Scientist: The target is a pseudouridine synthase RsuA/RluA-like domain-containing protein from Acinetobacter, possibly just one domain of it: MFADRLVKKTYQAIAPYNPNLVFPLSVCLRMEKGEPFYTMQVTEGTANSHTEIEMLEHHQGWAKYQLYPSTGKQHQLRVHLNWLNIAIKYDPFYPEVIHKDPNDFSQPLQLLAHKIEFIDPITQQLLCFCSAYELTL

The starting minibinder is: GLFEFKNYVVAVERTRIKNKKGEFPLNMNFTVYPEEDYKLTDKELKKVKKLYKKQKKKTLKYQKKNGMPTDGDFVLHIIGMGSDYPQ

A model of the two together, with the target as the first chain:
Amino acid sequence: MFADRLVKKTYQAIAPYNPNLVFPLSVCLRMEKGEPFYTMQVTEGTANSHTEIEMLEHHQGWAKYQLYPSTGKQHQLRVHLNWLNIAIKYDPFYPEVIHKDPNDFSQPLQLLAHKIEFIDPITQQLLCFCSAYELTL
Amino acid sequence: GLFEFKNYVVAVERTRIKNKKGEFPLNMNFTVYPEEDYKLTDKELKKVKKLYKKQKKKTLKYQKKNGMPTDGDFVLHIIGMGSDYPQ
């Protein structure tokens, strides 16, 4: 399967507006397994994760970001935004694990897989599978 | 919500995404995180699939009770079984 090598993925997230950050912004970090083991942490060393980030709009302290991961580490987008101190709205793992009631539907994670693009190796055509959905501020 | 087991954890995470009609269905990501290189047994796989179906049913029931659309995505990921890592 060649999807990861020839695939461009676009995500959207709602997270705090931070006027001290300048966009577009590139985040390159070394990510390793955290504590607890289902979380990830940033460590020193050679970067193994990379995300490009744009801010699309902001309103009343919140911003809508467009995210372009070029690597696929576990929780990469959540960890990268948390490292910038703009953790994704309603994230139950970052900055800290929150044990929510499984029957509480009121605070869904504000992260969306928006678009997947790749080149068909047979036709050389750029294919795009775009979500009809968008996050709303 | 989290369900913790001896050698793996299940996370059930929901997102609310505006559809083309301007409505907000719930997507459900059900992710199984095994410890290190632990592989779930057949019994454990049956258990997580049953739990997934139960959580999907609860999510659909909630949406129907509240007049919400039910056309969101329901996804089961078991880390280490041919899936990309969840972002």

How does it sit on the target?

Colleague: The structures and effects on binding discussed here are all computed predictions, not measurements. The binder's strands set L2, V9 and Y33 against an aromatic patch formed by target F37, Y38 and F93. Binder E13 makes a salt bridge with target R78, binder R14 pairs backbones with target L109, and a binder helix covers target F105. Loops reach target Y133, and the tail lies by target Y11 and H75.

Scientist: After E35->K + Q87->H, how well does it bind?

Colleague: Probably about as well as before, so the start remains the running best. Loop residue 35 touches target F37 with either charge. In the tail, histidine gives up glutamine's contacts with target Y11 and L77 and only grazes H75, R78 and L111.

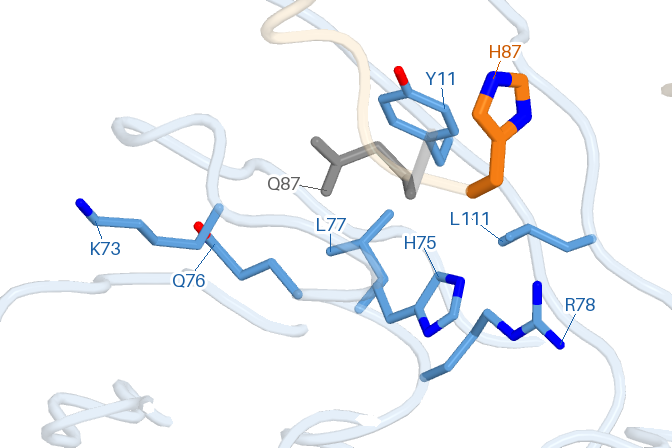
Q87->H near target Y11, L77 and L111, with the old side chain gray, the new one orange and target residues blue. Throughout, dashed lines are the polar contacts of just the one model drawn; the text counts only contacts that most of the models share.

Scientist: Could E35->D + D84->S boost binding?

Colleague: No, predicted binding stays level, and neither mutation is kept. The shorter acid at 35 still reaches target F37, while loop residue 84 has no consistent partner before or after.

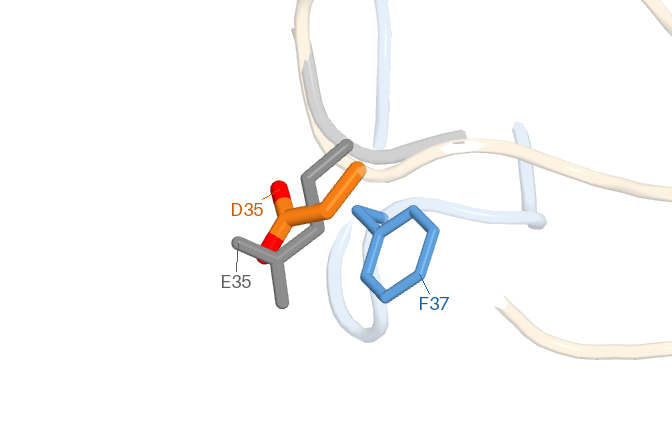
E35->D beside target F37.

Scientist: Does the binder attach better after Y33->M + Q87->V?

Colleague: No, it is predicted to attach less well. On the third strand, Y33 contacts target Y38, Q74, H75 and F93 and hydrogen-bonds to H75. Methionine, lacking the ring and hydroxyl, keeps only Y38 and F93. Residue 87 moves to target L111, and binder P86 loses its backbone bond with target H75, so either mutation could be responsible.

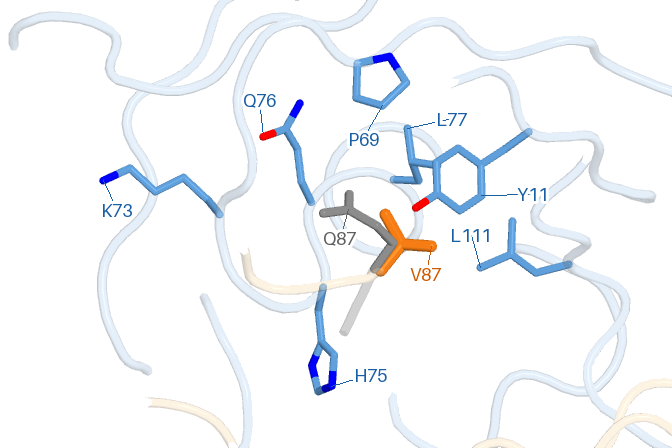
Q87->V among target Y11, H75, L77 and L111.

Scientist: Does K18->F + Y33->A damage the interface?

Colleague: Yes, predicted binding suffers badly. Loop residue K18 pairs backbones with target E134 in the running best, but this mutant cannot be placed reliably, so its contacts are unknown. Removing the binder's Y33 ring is a plausible cause, though I can't separate it from K18->F.

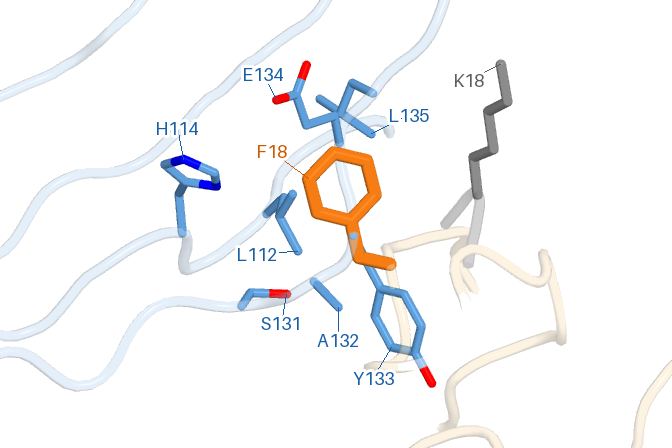
K18->F laid onto the earlier design's pose, near target Y133, E134 and L135.

Scientist: I'm considering E36->K + Y62->I. Is it better or worse than the running best?

Colleague: Worse; modelled binding drops. Loop residue 36 loses a faint contact with target K33, which a lysine might repel. Helix residue 62 still meets target F105, though isoleucine may suit that ring less well than tyrosine does.

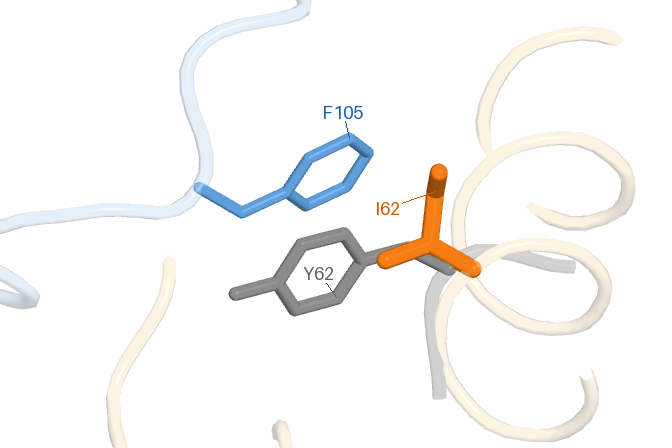
Y62->I next to target F105.

Scientist: After Y33->W + D71->N, does binding go down?

Colleague: Yes, the predicted fall is large. Tryptophan touches target F37, Y38 and Q74 but loses H75 and F93, suggesting that an aromatic ring alone is not enough. Loop residue 71 loses its backbone bond to target Y133, and binder K18 and F24 lose their contacts with target E134 and T136.

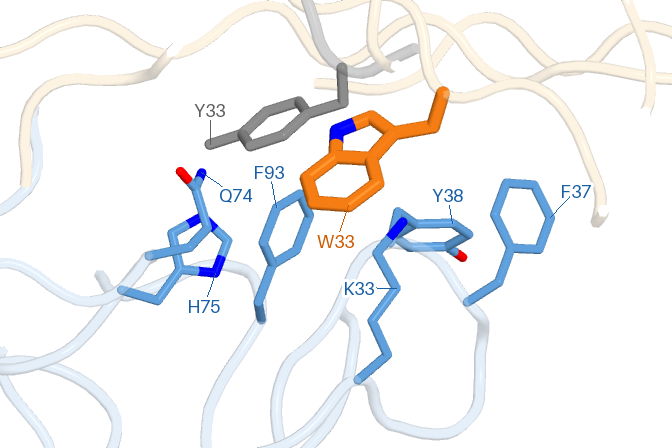
Y33->W among target F37, Y38, Q74, H75 and F93.

Scientist: How well does the G1->E + Y8->R mutant bind?

Colleague: Less well, by prediction. Glutamate at the start of the first strand rests against target P102, which glycine only brushes, while strand residue 8 skims target F37 either way. Farther off, binder K18 and D71 lose their bonds to target E134 and Y133. The same losses accompany E35->K + Q87->H without harm, so they don't explain the drop.

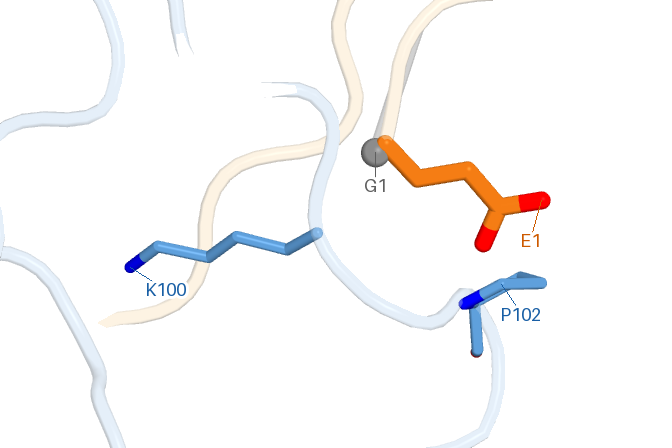
G1->E beside target K100 and P102.

Scientist: Could R14->H + Q87->L strengthen binding?

Colleague: Yes, it is expected to, and this becomes the running best. On the second strand, histidine retains the contact with target F105 and the backbone pairing with L109, but loses arginine's bond to target P102. Leucine leaves target Y11 and L77 for L111, and binder P86 switches its backbone bond from target H75 to Y11. Pairing two hydrophobic leucines may help, but neither mutation is tested alone.

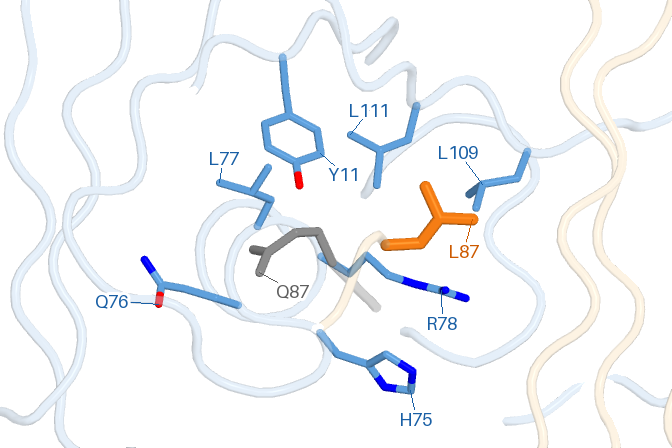
Q87->L near target Y11, L77 and L111.

Scientist: Building on that, does N19->D + L87->V attach better?

Colleague: No, the prediction is about as before, so neither is kept. Loop residue 19 loses target Y133, and the shorter valine only just reaches target L111. New contacts from binder F3, T15 and R16 to target P102, L111 and Q110 may compensate.

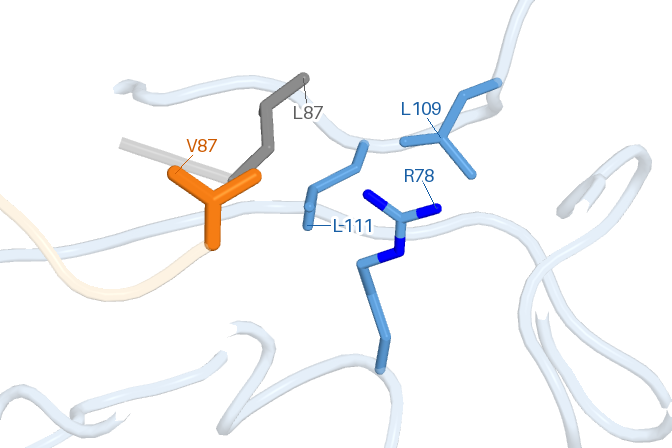
L87->V by target R78, L109 and L111.

Scientist: Would A11->L + E36->R harm the interface?

Colleague: Yes, computed binding suffers greatly. On the second strand, A11 sits against target F93. Leucine also reaches target P92, but binder T15 loses its hydrogen bonds to the backbone of target L109 and L111, so the extra bulk may displace the strand. Residue 36 has no steady partner either way, though its charge reversal could matter.

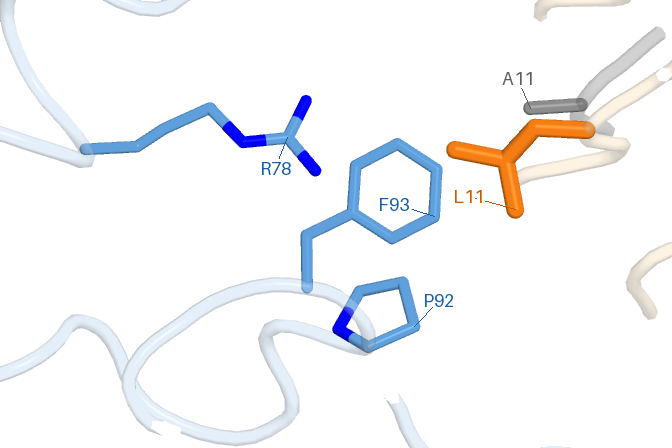
A11->L beside target R78, P92 and F93.

Scientist: Is E36->V + L87->M better or worse than the running best?

Colleague: Neither; predicted binding is about the same, and the running best stands. Residue 36 still has no stable contact. Methionine trades target L111 for Y11, P69, G72, Q76 and L77 and adds backbone bonds, while binder T15 again loses its own bonds. A busier tail brings no net gain here.

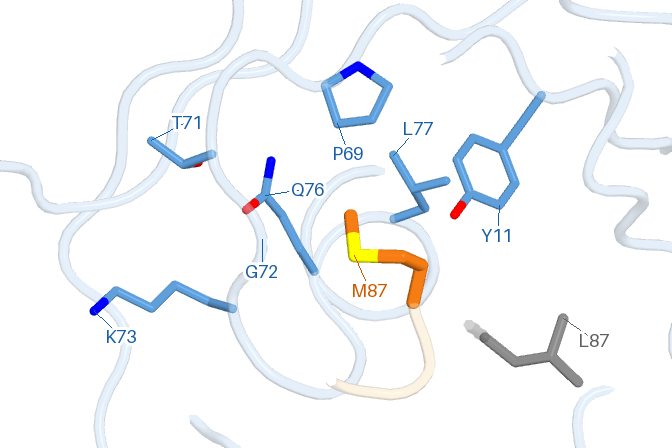
L87->M among target Y11, P69, G72, Q76 and L77.

Scientist: Does binding fall after Y33->R + D71->E?

Colleague: Yes, it is predicted to fall steeply. No trustworthy arrangement emerges, so I can't tell what becomes of the tyrosine's contacts or residue 71's bond to target Y133. A flexible, charged arginine is plausibly a poor substitute on that largely aromatic patch.

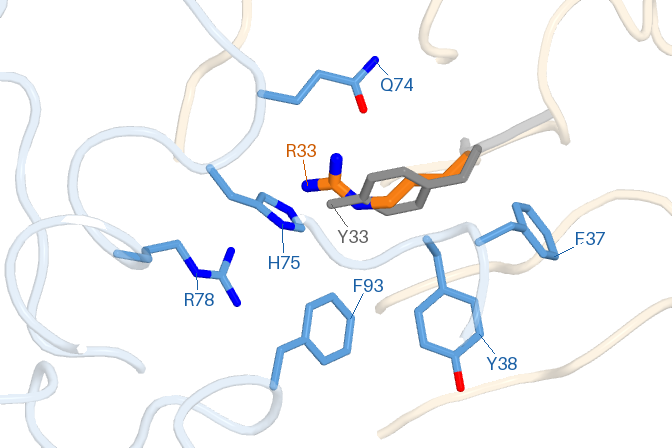
Y33->R with target Y38, Q74, H75 and F93.

Scientist: After G1->Q + I17->V, how does binding look?

Colleague: Better in the prediction, and both mutations carry forward. Glutamine lies against target P102, and the smaller valine keeps the loop's hydrophobic contacts with target L112 and Y133. Binder K58 gains a hydrogen bond to the backbone of target P102, and binder D73 meets target Y133. The unsuccessful G1->E mutant also gains those P102 contacts, so they are not sufficient by themselves.

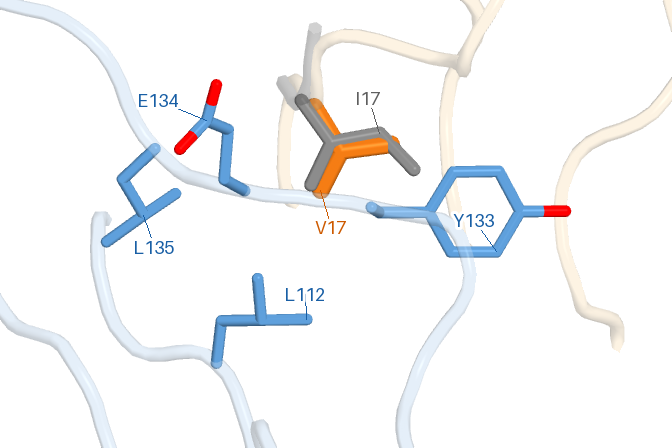
I17->V near target L112 and Y133.

Scientist: Could G82->D + P86->V improve on that?

Colleague: No, it is expected to reduce binding. Loop residue 82 has no steady partner in either form, and valine loses proline's light touch on target Y11 and A113. The contacts explain little; replacing a flexible glycine and a rigid proline may reshape the tail.

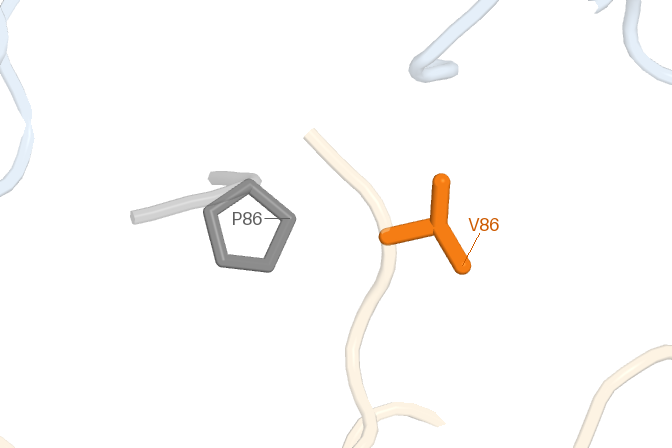
P86->V with the old binder laid onto the new pose and no target residue close enough to draw.

Scientist: Does V9->W + G72->F make it attach more firmly?

Colleague: No, modelled attachment is far weaker, with no dependable pose to inspect. In the running best, strand residue V9 nestles against target F37 and Y38, and loop residue G72 grazes target Y133. Large rings could crowd either site or disturb the binder's fold.

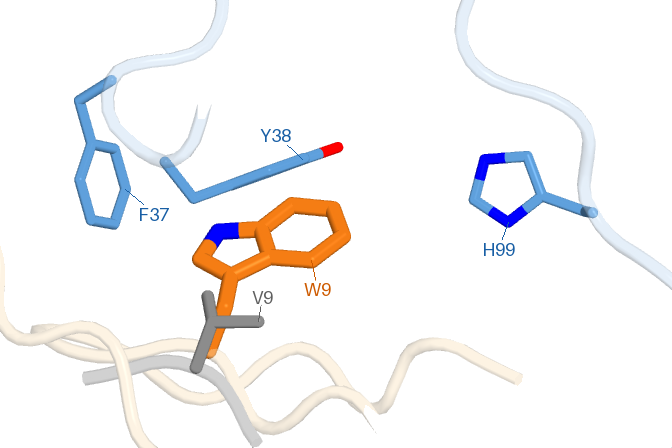
V9->W with target F37, Y38 and H99.

Scientist: Does Q1->I + L87->T hurt the interface?

Colleague: Yes, binding is predicted to suffer. Isoleucine still meets target P102, and threonine keeps target L111 while adding Y11, so no lost contact accounts for it. The smaller, more polar threonine may cover L111 less well, but the mutation at position 1 could equally matter.

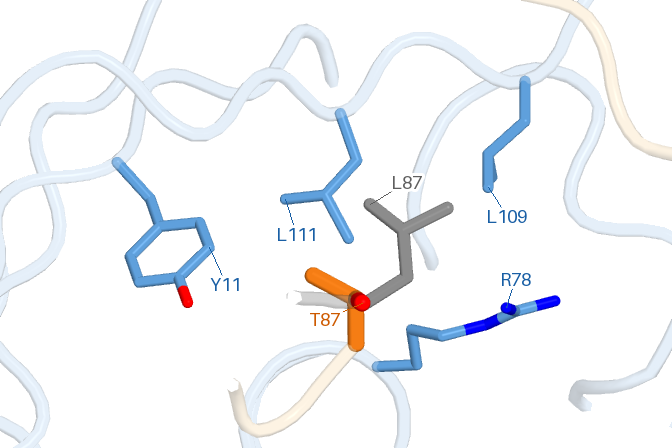
L87->T near target Y11 and L111.

Scientist: Would R16->K + E35->K bind better or worse than the running best?

Colleague: Better; predicted binding improves, and both are kept. Strand residue 16 still touches target P108, and loop residue 35 still touches target F37, so the contacts offer no explanation. E35->K also appears in an earlier mutant that stays level, but the other differences prevent crediting R16->K alone.

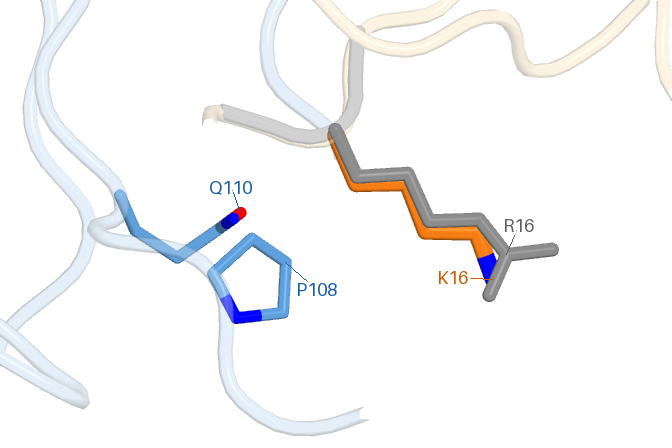
R16->K beside target P108 and Q110.

Scientist: Which design is best overall?

Colleague: The one carrying G1->Q + R14->H + R16->K + I17->V + E35->K + Q87->L. Its interface is confidently modelled, and it is predicted to bind far better than the start. Its sequence is: QLFEFKNYVVAVEHTKVKNKKGEFPLNMNFTVYPKEDYKLTDKELKKVKKLYKKQKKKTLKYQKKNGMPTDGDFVLHIIGMGSDYPL

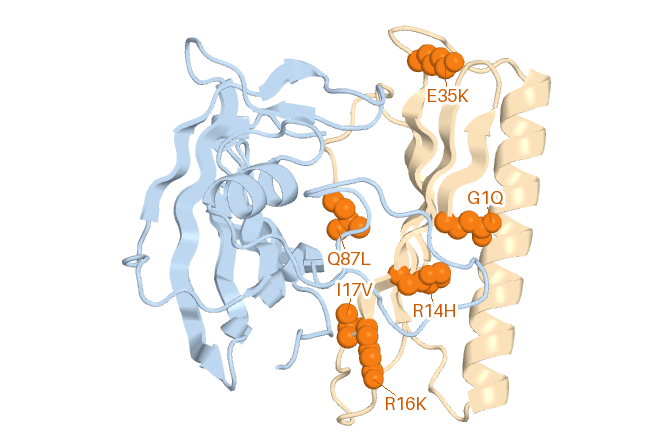
The final complex, with the target pale blue, the binder pale orange and side chains that differ from the start as orange spheres.

Scientist: So what does this target want from a binder?

Colleague: The predictions favor tyrosine at binder position 33, spanning target Y38 and F93 while hydrogen-bonding to target H75, with compact hydrophobic residues at binder positions 9 and 11. Along the second strand, the best design keeps an acid at 13 for target R78 and a threonine at 15 for the backbone of target L109 and L111, though neither is varied. Binder H14 and Y62 set rings against target F105, and a branched hydrophobic residue at 17 meets target L112 and Y133. Glutamine at 1, lysines at 16 and 35, and leucine at 87 belong to the favored combinations, with valine or methionine apparently tolerated at 87.

Because the mutations come in pairs, individual preferences are inferences. Still, the predictions argue against replacing binder Y33 or Y62, adding bulk at 9, 11 or 72, putting positive charge at 36, or changing the tail's glycine and proline together.